# Nanobody substitutions against a DUF2513 domain-containing protein

A tryptophan sits on a loop just beyond a helix bearing a glutamine and acidic side chains. This patch belongs to the target, a DUF2513 domain-containing protein, and the binder is a nanobody.

Target sequence: MKRDMKLVFDVLVFIESTVTDCGPARIEILQELCTKRGVWDNSEAEDALVEEIMYQLHLLETGGLVVKTEMEPVGDQPDDIFYQLTWSGHDQLDSMRKVHSFT

Starting nanobody: QVQLQESGGGLVQAGGSLRLSCAASGFTDRYAYMGWYRQAPGKEREFVAWITYSGHTSYADSVKGRFTISRDNAKNTVYLQMNSLKPEDTAVYYCARTTLDDPRLKKYWGQGTQVTVSS

Co-folded model of the target and the binder:
């Protein structure tokens, strides 16, 4: 899998748009992007896009553009994973928007 | 045992309104997406609207401004207020709940409720 800058842009925009204490949950990112790209009812294409999005999230985390928060389950809840933009993540998104606005 | 139960479907005249409800039971996760999809005869199921636990919403372009999704987390219930209904809104409406069974999204579907909009 490769870094996909169109997919990265959509991920960063969605994270920025979410006004919660820890940012959006990973499942919220996955569902939003799969829905917007029209793959939500095609399990093969959905599975492939989910893997691509998770790869972008990993690269964004290791590149310091997002912070991942993992919360331990309370009772029988599964582990929850959340993402917030870092300062550099905001800078990257702002830079990408400036390139689009100069056309 | 997990269950999604839709209600509120029916026959309505064009320009009318309906409110659909979907009650979820038996689920232990809290951050799942809930939403509505619809399927007209001879067509593929299509996305209508969804809502997160925190209240973030998304809509298909064909329903923006006419449909409103809302959620009551205390009742584990999602609502779809459908206004200005058109004959092309005629479909079976399915409630859906999406969870993440890493690395896959897992979807749970209701039985569906018929919405018929007459001209």
């Amino acid at each position: 899998m490769k870094r996909d800058m169109k997919l990265v842009f959509d991920v960063l925009v969605f994270i920025e748009s979410t006004v919660t204490d820890c940012g959006p949950a990973r499942i919220e990112i996955l569902q939003e992007l799969c829905t917007k790209r029209g793959v939500w009812d095609n399990s093969e294409a959905e599975d492939a896009l989910v893997e691509e999005i998770m790869y972008q999230l990993h690269l964004l985390e290791t590149g310091g553009l997002v912070v991942k928060t993992e919360m331990e389950p309370v009772g029988d809840q599964p582990d929850d994973i959340f993402y917030q933009l870092t300062w550099s993540g905001h800078d990257q998104l702002d830079s990408m928007r400036k390139v689009h606005s100069f056309t | 045992q997990v269950q999604l139960q839709e209600s509120g479907g029916g026959l309505v005249q064009a320009g009318g309104s309906l409110r659909l409800s979907c009650a979820a039971s038996g689920f232990t996760d809290r951050y799942a997406y809930m939403g509505w999809y619809r399927q007209a005869p001879g067509k593929e199921r299509e996305f209508v609207a969804w809502i997160t636990y925190s209240g973030h919403t998304s809509y298909a372009d064909s329903v923006k401004g006419r449909f409103t999704i809302s959620r009551d987390n205390a009742k584990n219930t999602v609502y779809l207020q459908m206004n200005s209904l058109k004959p092309e809104d005629t479909a079976v409406y399915y409630c859906a709940r999406t969870t993440l069974d890493d690395p896959r999204l897992k979807k749970y579907w209701g039985q569906g409720t018929q919405v018929t909009v007459s001209s």

All structures and outcomes here are computed, so experiments might tell a different story. Numbering runs sequentially along each chain rather than following an antibody scheme. Target residues are labelled as such, and all others are the binder's. Each trial modifies the running best, initially the starting nanobody.

## Y33->K

How is predicted binding affected by Y33->K in CDR1?

Prediction: Negatively. Neither the starting design nor this variant can be placed reliably on the target, so no contacts explain the drop. Y33 stays.

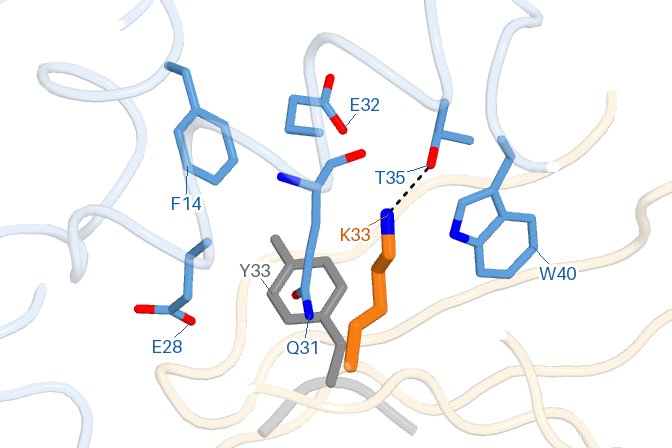
Y33->K near target E28, Q31 and E32, with the old side chain gray, the new one orange and target residues blue. Here and below, any dashes link polar atoms that lie close in one sampled model; some don't hold up in repeat predictions, and the text doesn't count them.

## T52->S

Which word fits the modelled binding of the CDR2 variant T52->S: stronger or weaker?

Prediction: Stronger. The previously uncertain complex takes on a defined arrangement, with S52 hydrogen bonding to target E28. Serine keeps threonine's hydroxyl without its methyl group, which may ease the approach to the carboxylate. This variant becomes the running best.

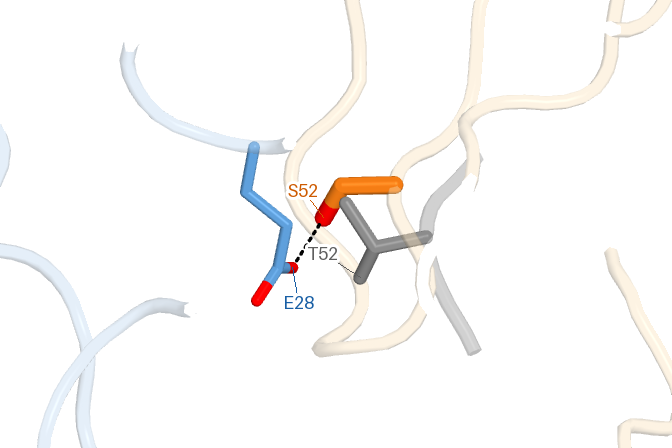
T52->S beside target E28.

## Y31->T

True or false: the CDR1 variant Y31->T and the running best are expected to bind about equally?

Prediction: True. Tyrosine rests against target A25, D80 and F82, whereas threonine meets target D79 and the binder shifts. Gains elsewhere, including a hydrogen bond from Y37 to target Q31, may offset lost bonds to target E28 and E32. Y31 is retained.

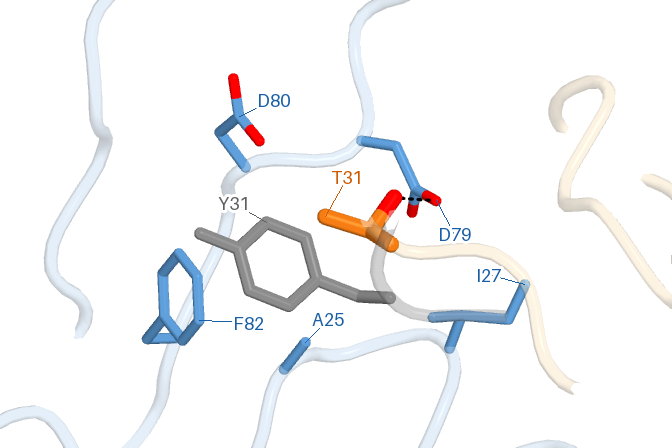
Y31->T among target A25, D79, D80 and F82.

## S54->K

Could S54->K in CDR2 cost the binder some of its predicted grip?

Prediction: Yes, the grip loosens sharply. S54 hydrogen bonds to target E28 through both backbone and side chain, while the lysine variant has no dependable placement. Disturbing those bonds may contribute, though the cause remains uncertain. Serine stays.

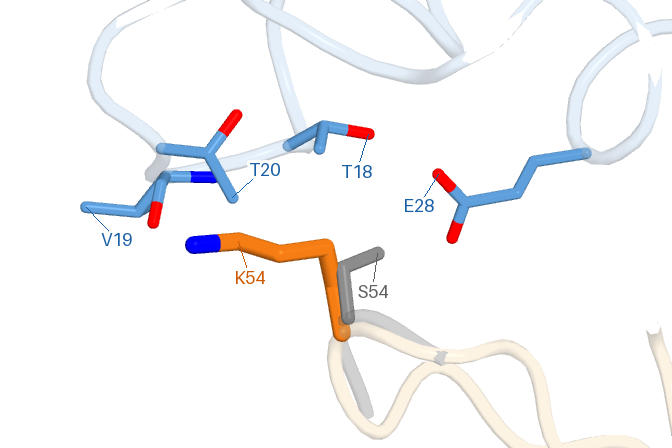
S54->K laid onto the earlier design's pose, near target T18, T20 and E28.

## S58->Q

How does S58->Q in CDR2 affect computed binding?

Prediction: Negatively. Serine only grazes target T35, and with glutamine the binder's position becomes uncertain. So faint a contact does not explain the loss. The substitution is dropped.

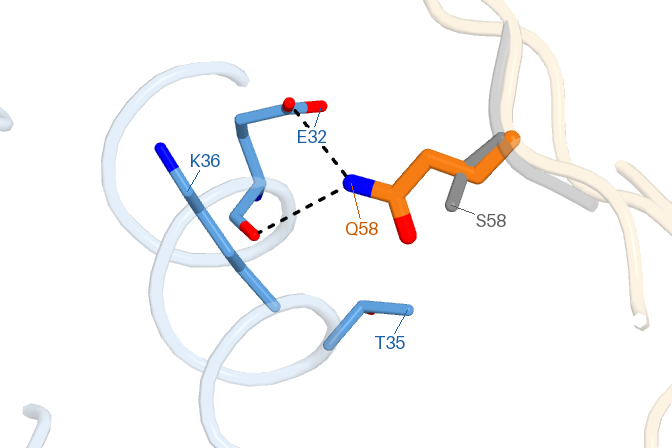
S58->Q with target E32, T35 and K36.

## L105->H

Is binding expected to be stronger or weaker with L105->H in CDR3?

Prediction: Much weaker. Leucine nestles among target I27, L30, E46 and V50, a largely hydrophobic helical surface. The histidine variant finds no convincing fit, plausibly because a polar ring suits this patch poorly. L105 remains.

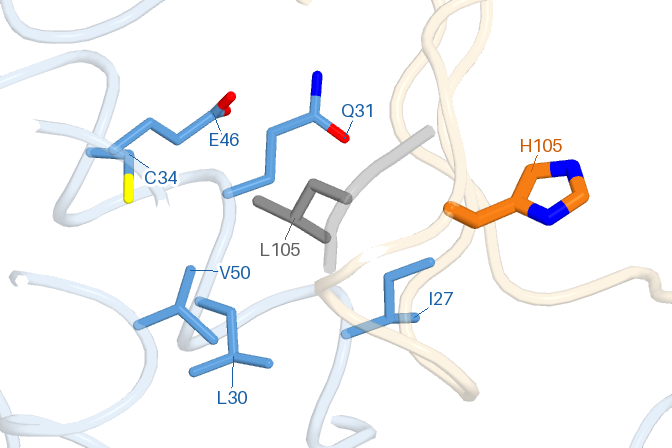
L105->H laid onto the earlier design's pose, among target I27, L30, E46 and V50.

## K107->I

The CDR3 variant K107->I roughly matches the running best in predicted binding: true or false?

Prediction: False; the variant binds worse. Lysine lies against target W40 and forms a salt bridge with target E46. Isoleucine leaves the complex poorly defined, perhaps because it lacks both the reach and the charge for that pairing. It is set aside.

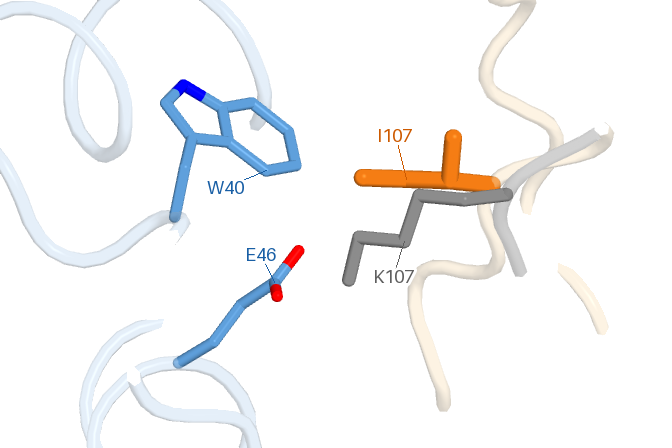
K107->I beside target W40 and E46.

## T98->S

Could T98->S in CDR3 loosen the modelled grip?

Prediction: No, the grip stays about as before. Both side chains touch target Q31 and hydrogen bond to it. Serine gives up a contact with target W40, suggesting that threonine's methyl group adds little here. The running best keeps T98.

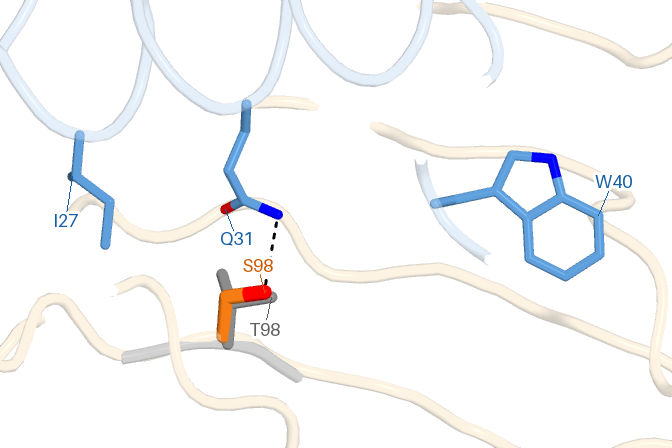
T98->S near target I27, Q31 and W40.

## S58->Y

How is expected binding affected by S58->Y in CDR2?

Prediction: It isn't, really. Tyrosine makes fuller contact with target T35 than serine does and adds a hydrogen bond to target E32. Among other changes, however, S54 loses its bonds to target E28, so gains and losses may cancel. S58 stays.

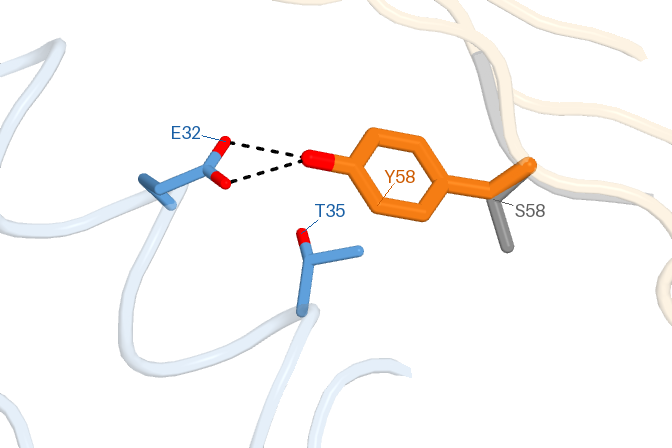
S58->Y near target E32 and T35, with the old binder laid onto the new pose.

## K107->R

Stronger or weaker: which describes predicted binding after K107->R in CDR3?

Prediction: Stronger. Arginine preserves the salt bridge with target E46 and trades lysine's packing against target W40 for hydrogen bonds to that residue's backbone and to target Q31. Its branched guanidinium group probably helps by serving several partners at once. R107 is carried forward, although H56 loses a hydrogen bond to target T18.

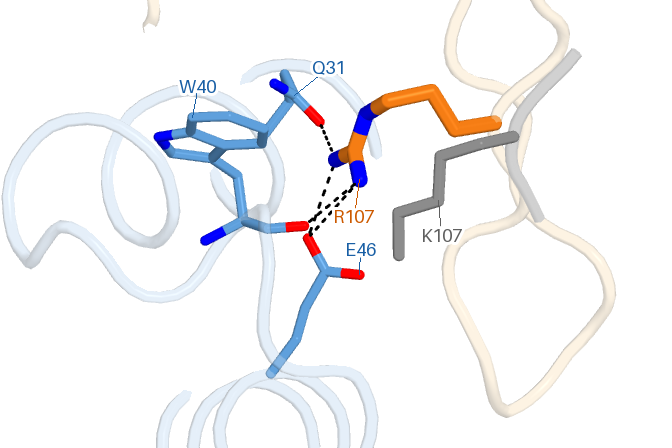
K107->R with target Q31, W40 and E46.

## H56->I

True or false: the CDR2 variant H56->I and the running best have about equal computed binding?

Prediction: True. Histidine touches target F14, and isoleucine touches both target F14 and T18, while R107 adds packing against target W40. These additions apparently count for little, and the running best is unchanged.

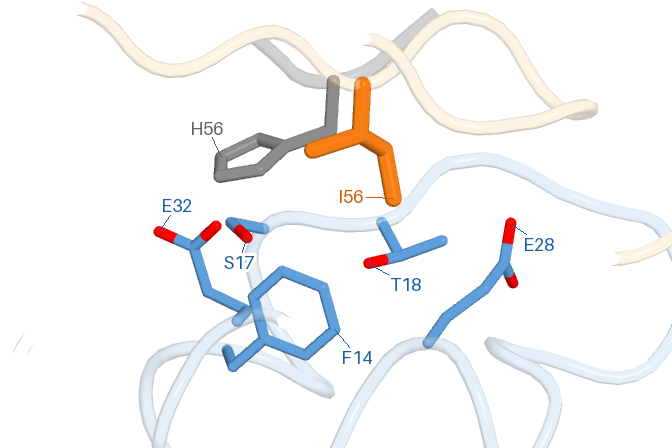
H56->I near target F14, S17 and T18.

## Y33->I

Could Y33->I in CDR1 weaken the binder's predicted hold?

Prediction: No, the hold tightens greatly. In the running best, tyrosine leans only on target Q31, whereas isoleucine fits against target I27, E28 and Q31. A compact hydrophobic side chain seems to suit this helix better than a large ring or the charged lysine tried earlier. S58 also gains a hydrogen bond to target E32, and L100 reaches target M54. I33 is adopted.

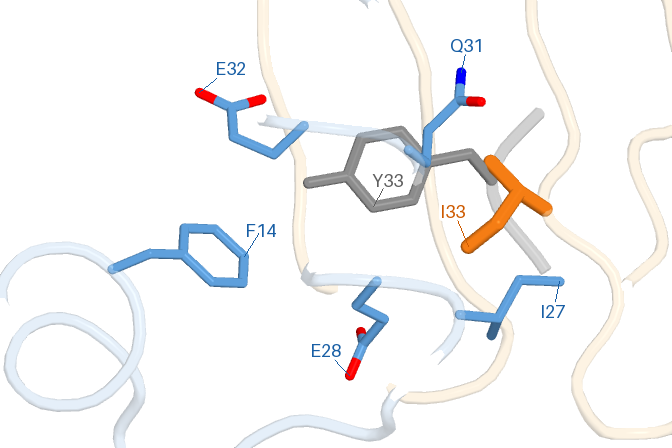
Y33->I beside target I27, E28 and Q31.

## Y31->T/H56->R

How is modelled binding affected by Y31->T/H56->R, in CDR1 and CDR2?

Prediction: Hardly at all. Position 31 exchanges its hydrogen bond and packing with target D80 for contact with target P78. At 56, histidine's hydrogen bond to target E28 gives way to arginine's bonds to target S17 and T18. The exchanges may balance, and neither substitution is kept.

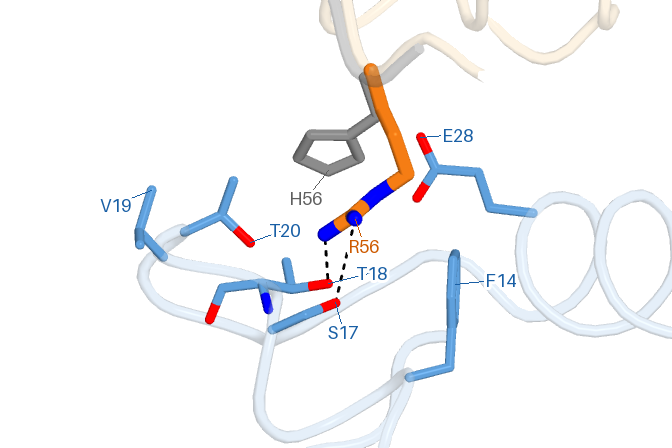
H56->R among target F14, S17, T18 and E28.

## H56->I/P103->G

Does H56->I/P103->G, in CDR2 and CDR3, make expected binding stronger or weaker?

Prediction: Stronger. I56 gives up histidine's hydrogen bond to target E28 but spreads across target F14, T18, T20 and P24. Position 103 only brushes target V50 with either residue, and D102 loses a salt bridge with target R26.

Better nonpolar packing or a more flexible CDR3 could be responsible. H56->I alone is neutral in an earlier background and P103->G is never tried alone, so neither can claim the credit. Both enter the running best.

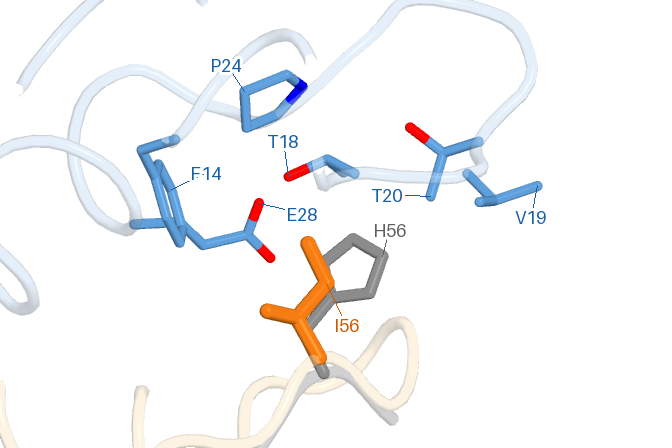
H56->I among target F14, T18, T20 and P24.

## Y31->T/R107->K

Y31->T/R107->K, in CDR1 and CDR3, leaves predicted binding about level: true or false?

Prediction: True. Threonine keeps tyrosine's contact with target Q77 but loses target P78. Lysine retains the salt bridge with target E46 and packing against target W40, without arginine's hydrogen bonds. Given arginine's earlier advantage, the contacts do not explain the tie. Y31 and R107 stay.

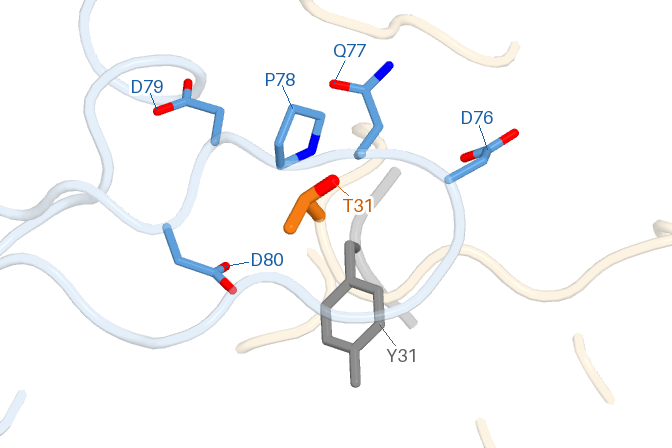
Y31->T beside target Q77 and P78.

## S54->R

Could S54->R in CDR2 cost the binder some of its computed grip?

Prediction: No, the grip is much the same. Arginine replaces serine's hydrogen bond to target E28 with a salt bridge, bonds to the backbone of target G23 and touches target F82. Meanwhile, I56 loses contact with target F14 and P24. Length and positive charge alone therefore seem unlikely to explain lysine's poor showing in an earlier background. S54 is retained.

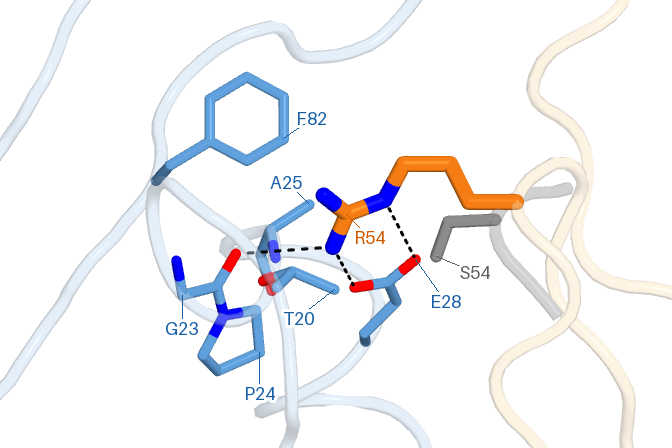
S54->R with target G23, E28 and F82.

## Y31->V/R104->K

How does Y31->V/R104->K, in CDR1 and CDR3, affect predicted binding?

Prediction: It doesn't, really. Valine makes a backbone hydrogen bond to target D76 in place of tyrosine's contacts with target Q77 and P78. K104 still lies against target D47 but lacks arginine's salt bridge to it. The effects could be small or opposing, and the pair is not adopted.

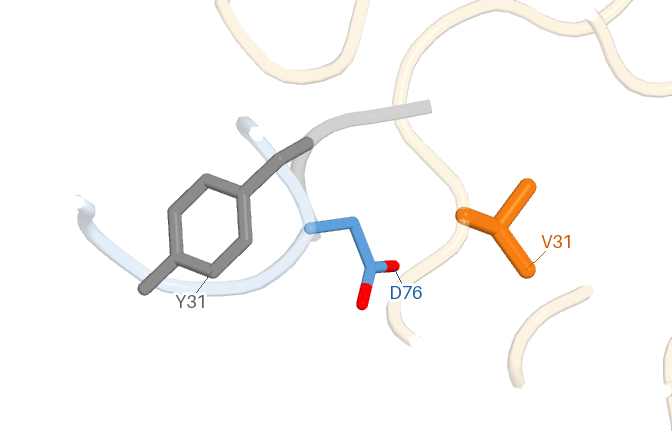
Y31->V near target D76, with the old binder laid onto the new pose.

## W50->R

Which word suits modelled binding with W50->R in CDR2: stronger or weaker?

Prediction: Weaker, by a wide margin. Tryptophan covers target F14, E28, Q31 and E32 and hydrogen bonds to the last of these. Arginine forms a salt bridge with target E32 and a hydrogen bond to target T35, but packs against only target Q31. F47 and L105 also lose contact with target W40 and C34, respectively. A matching charge apparently cannot replace the broad ring, so W50 stays.

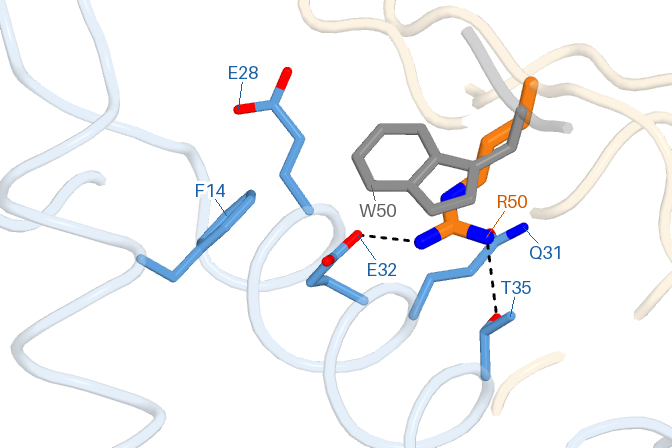
W50->R among target F14, E28, Q31, E32 and T35.

## S58->D

True or false: the CDR2 variant S58->D is expected to bind about as well as the running best?

Prediction: True. Serine now hydrogen bonds to target E32 and K36. Aspartate forms a salt bridge with target K36 but brings its negative charge close to target E32, and Y37 loses its hydrogen bond to target Q31. Attraction and repulsion may cancel, and S58 remains.

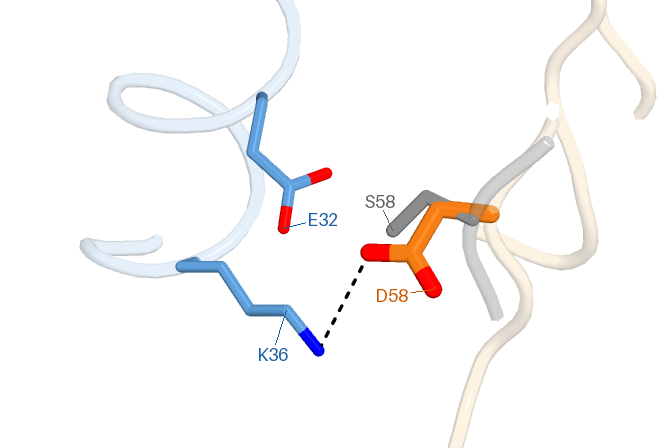
S58->D beside target E32 and K36.

## Which design ranks highest?

The overall best carries Y33->I/T52->S/H56->I/P103->G/K107->R. It is predicted to bind far better than the starting nanobody, and its interface is modelled with confidence.

Final sequence: QVQLQESGGGLVQAGGSLRLSCAASGFTDRYAIMGWYRQAPGKEREFVAWISYSGITSYADSVKGRFTISRDNAKNTVYLQMNSLKPEDTAVYYCARTTLDDGRLKRYWGQGTQVTVSS

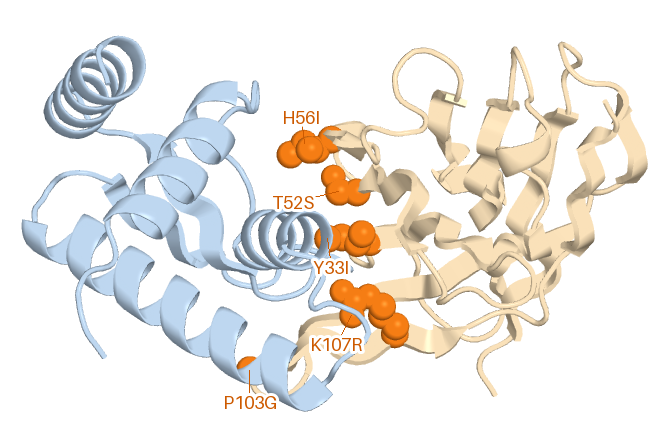
The whole final complex, with the target pale blue, the binder pale orange and side chains that differ from the start as orange spheres.

## What does this target want from a binder?

The predictions favor close nonpolar packing along the helix that carries target I27 through T35. That means a compact isoleucine at binder position 33, a broad tryptophan at 50 and a leucine at 105. I56 extends the packing toward target F14, though its benefit appears only together with G103. Framework residues Y37, R45, F47 and W109 surround target W40, but no trial tests them.

The favored polar side chains are a small serine at 52, which joins S54 in bonding to target E28, and a long, positive residue at 107 for target E46. Arginine beats lysine there when compared alone, although a paired reversal makes little difference. Position 31 is forgiving, 98 accepts serine, and 58 accepts tyrosine or aspartate, all without predicted gain.

The predictions weigh most heavily against arginine at 50, lysine at 54 and histidine at 105, and also against lysine at 33, glutamine at 58 and isoleucine at 107. Although the site is rich in acidic residues, added positive charge alone brings no predicted gain, and it is best avoided where it displaces good packing.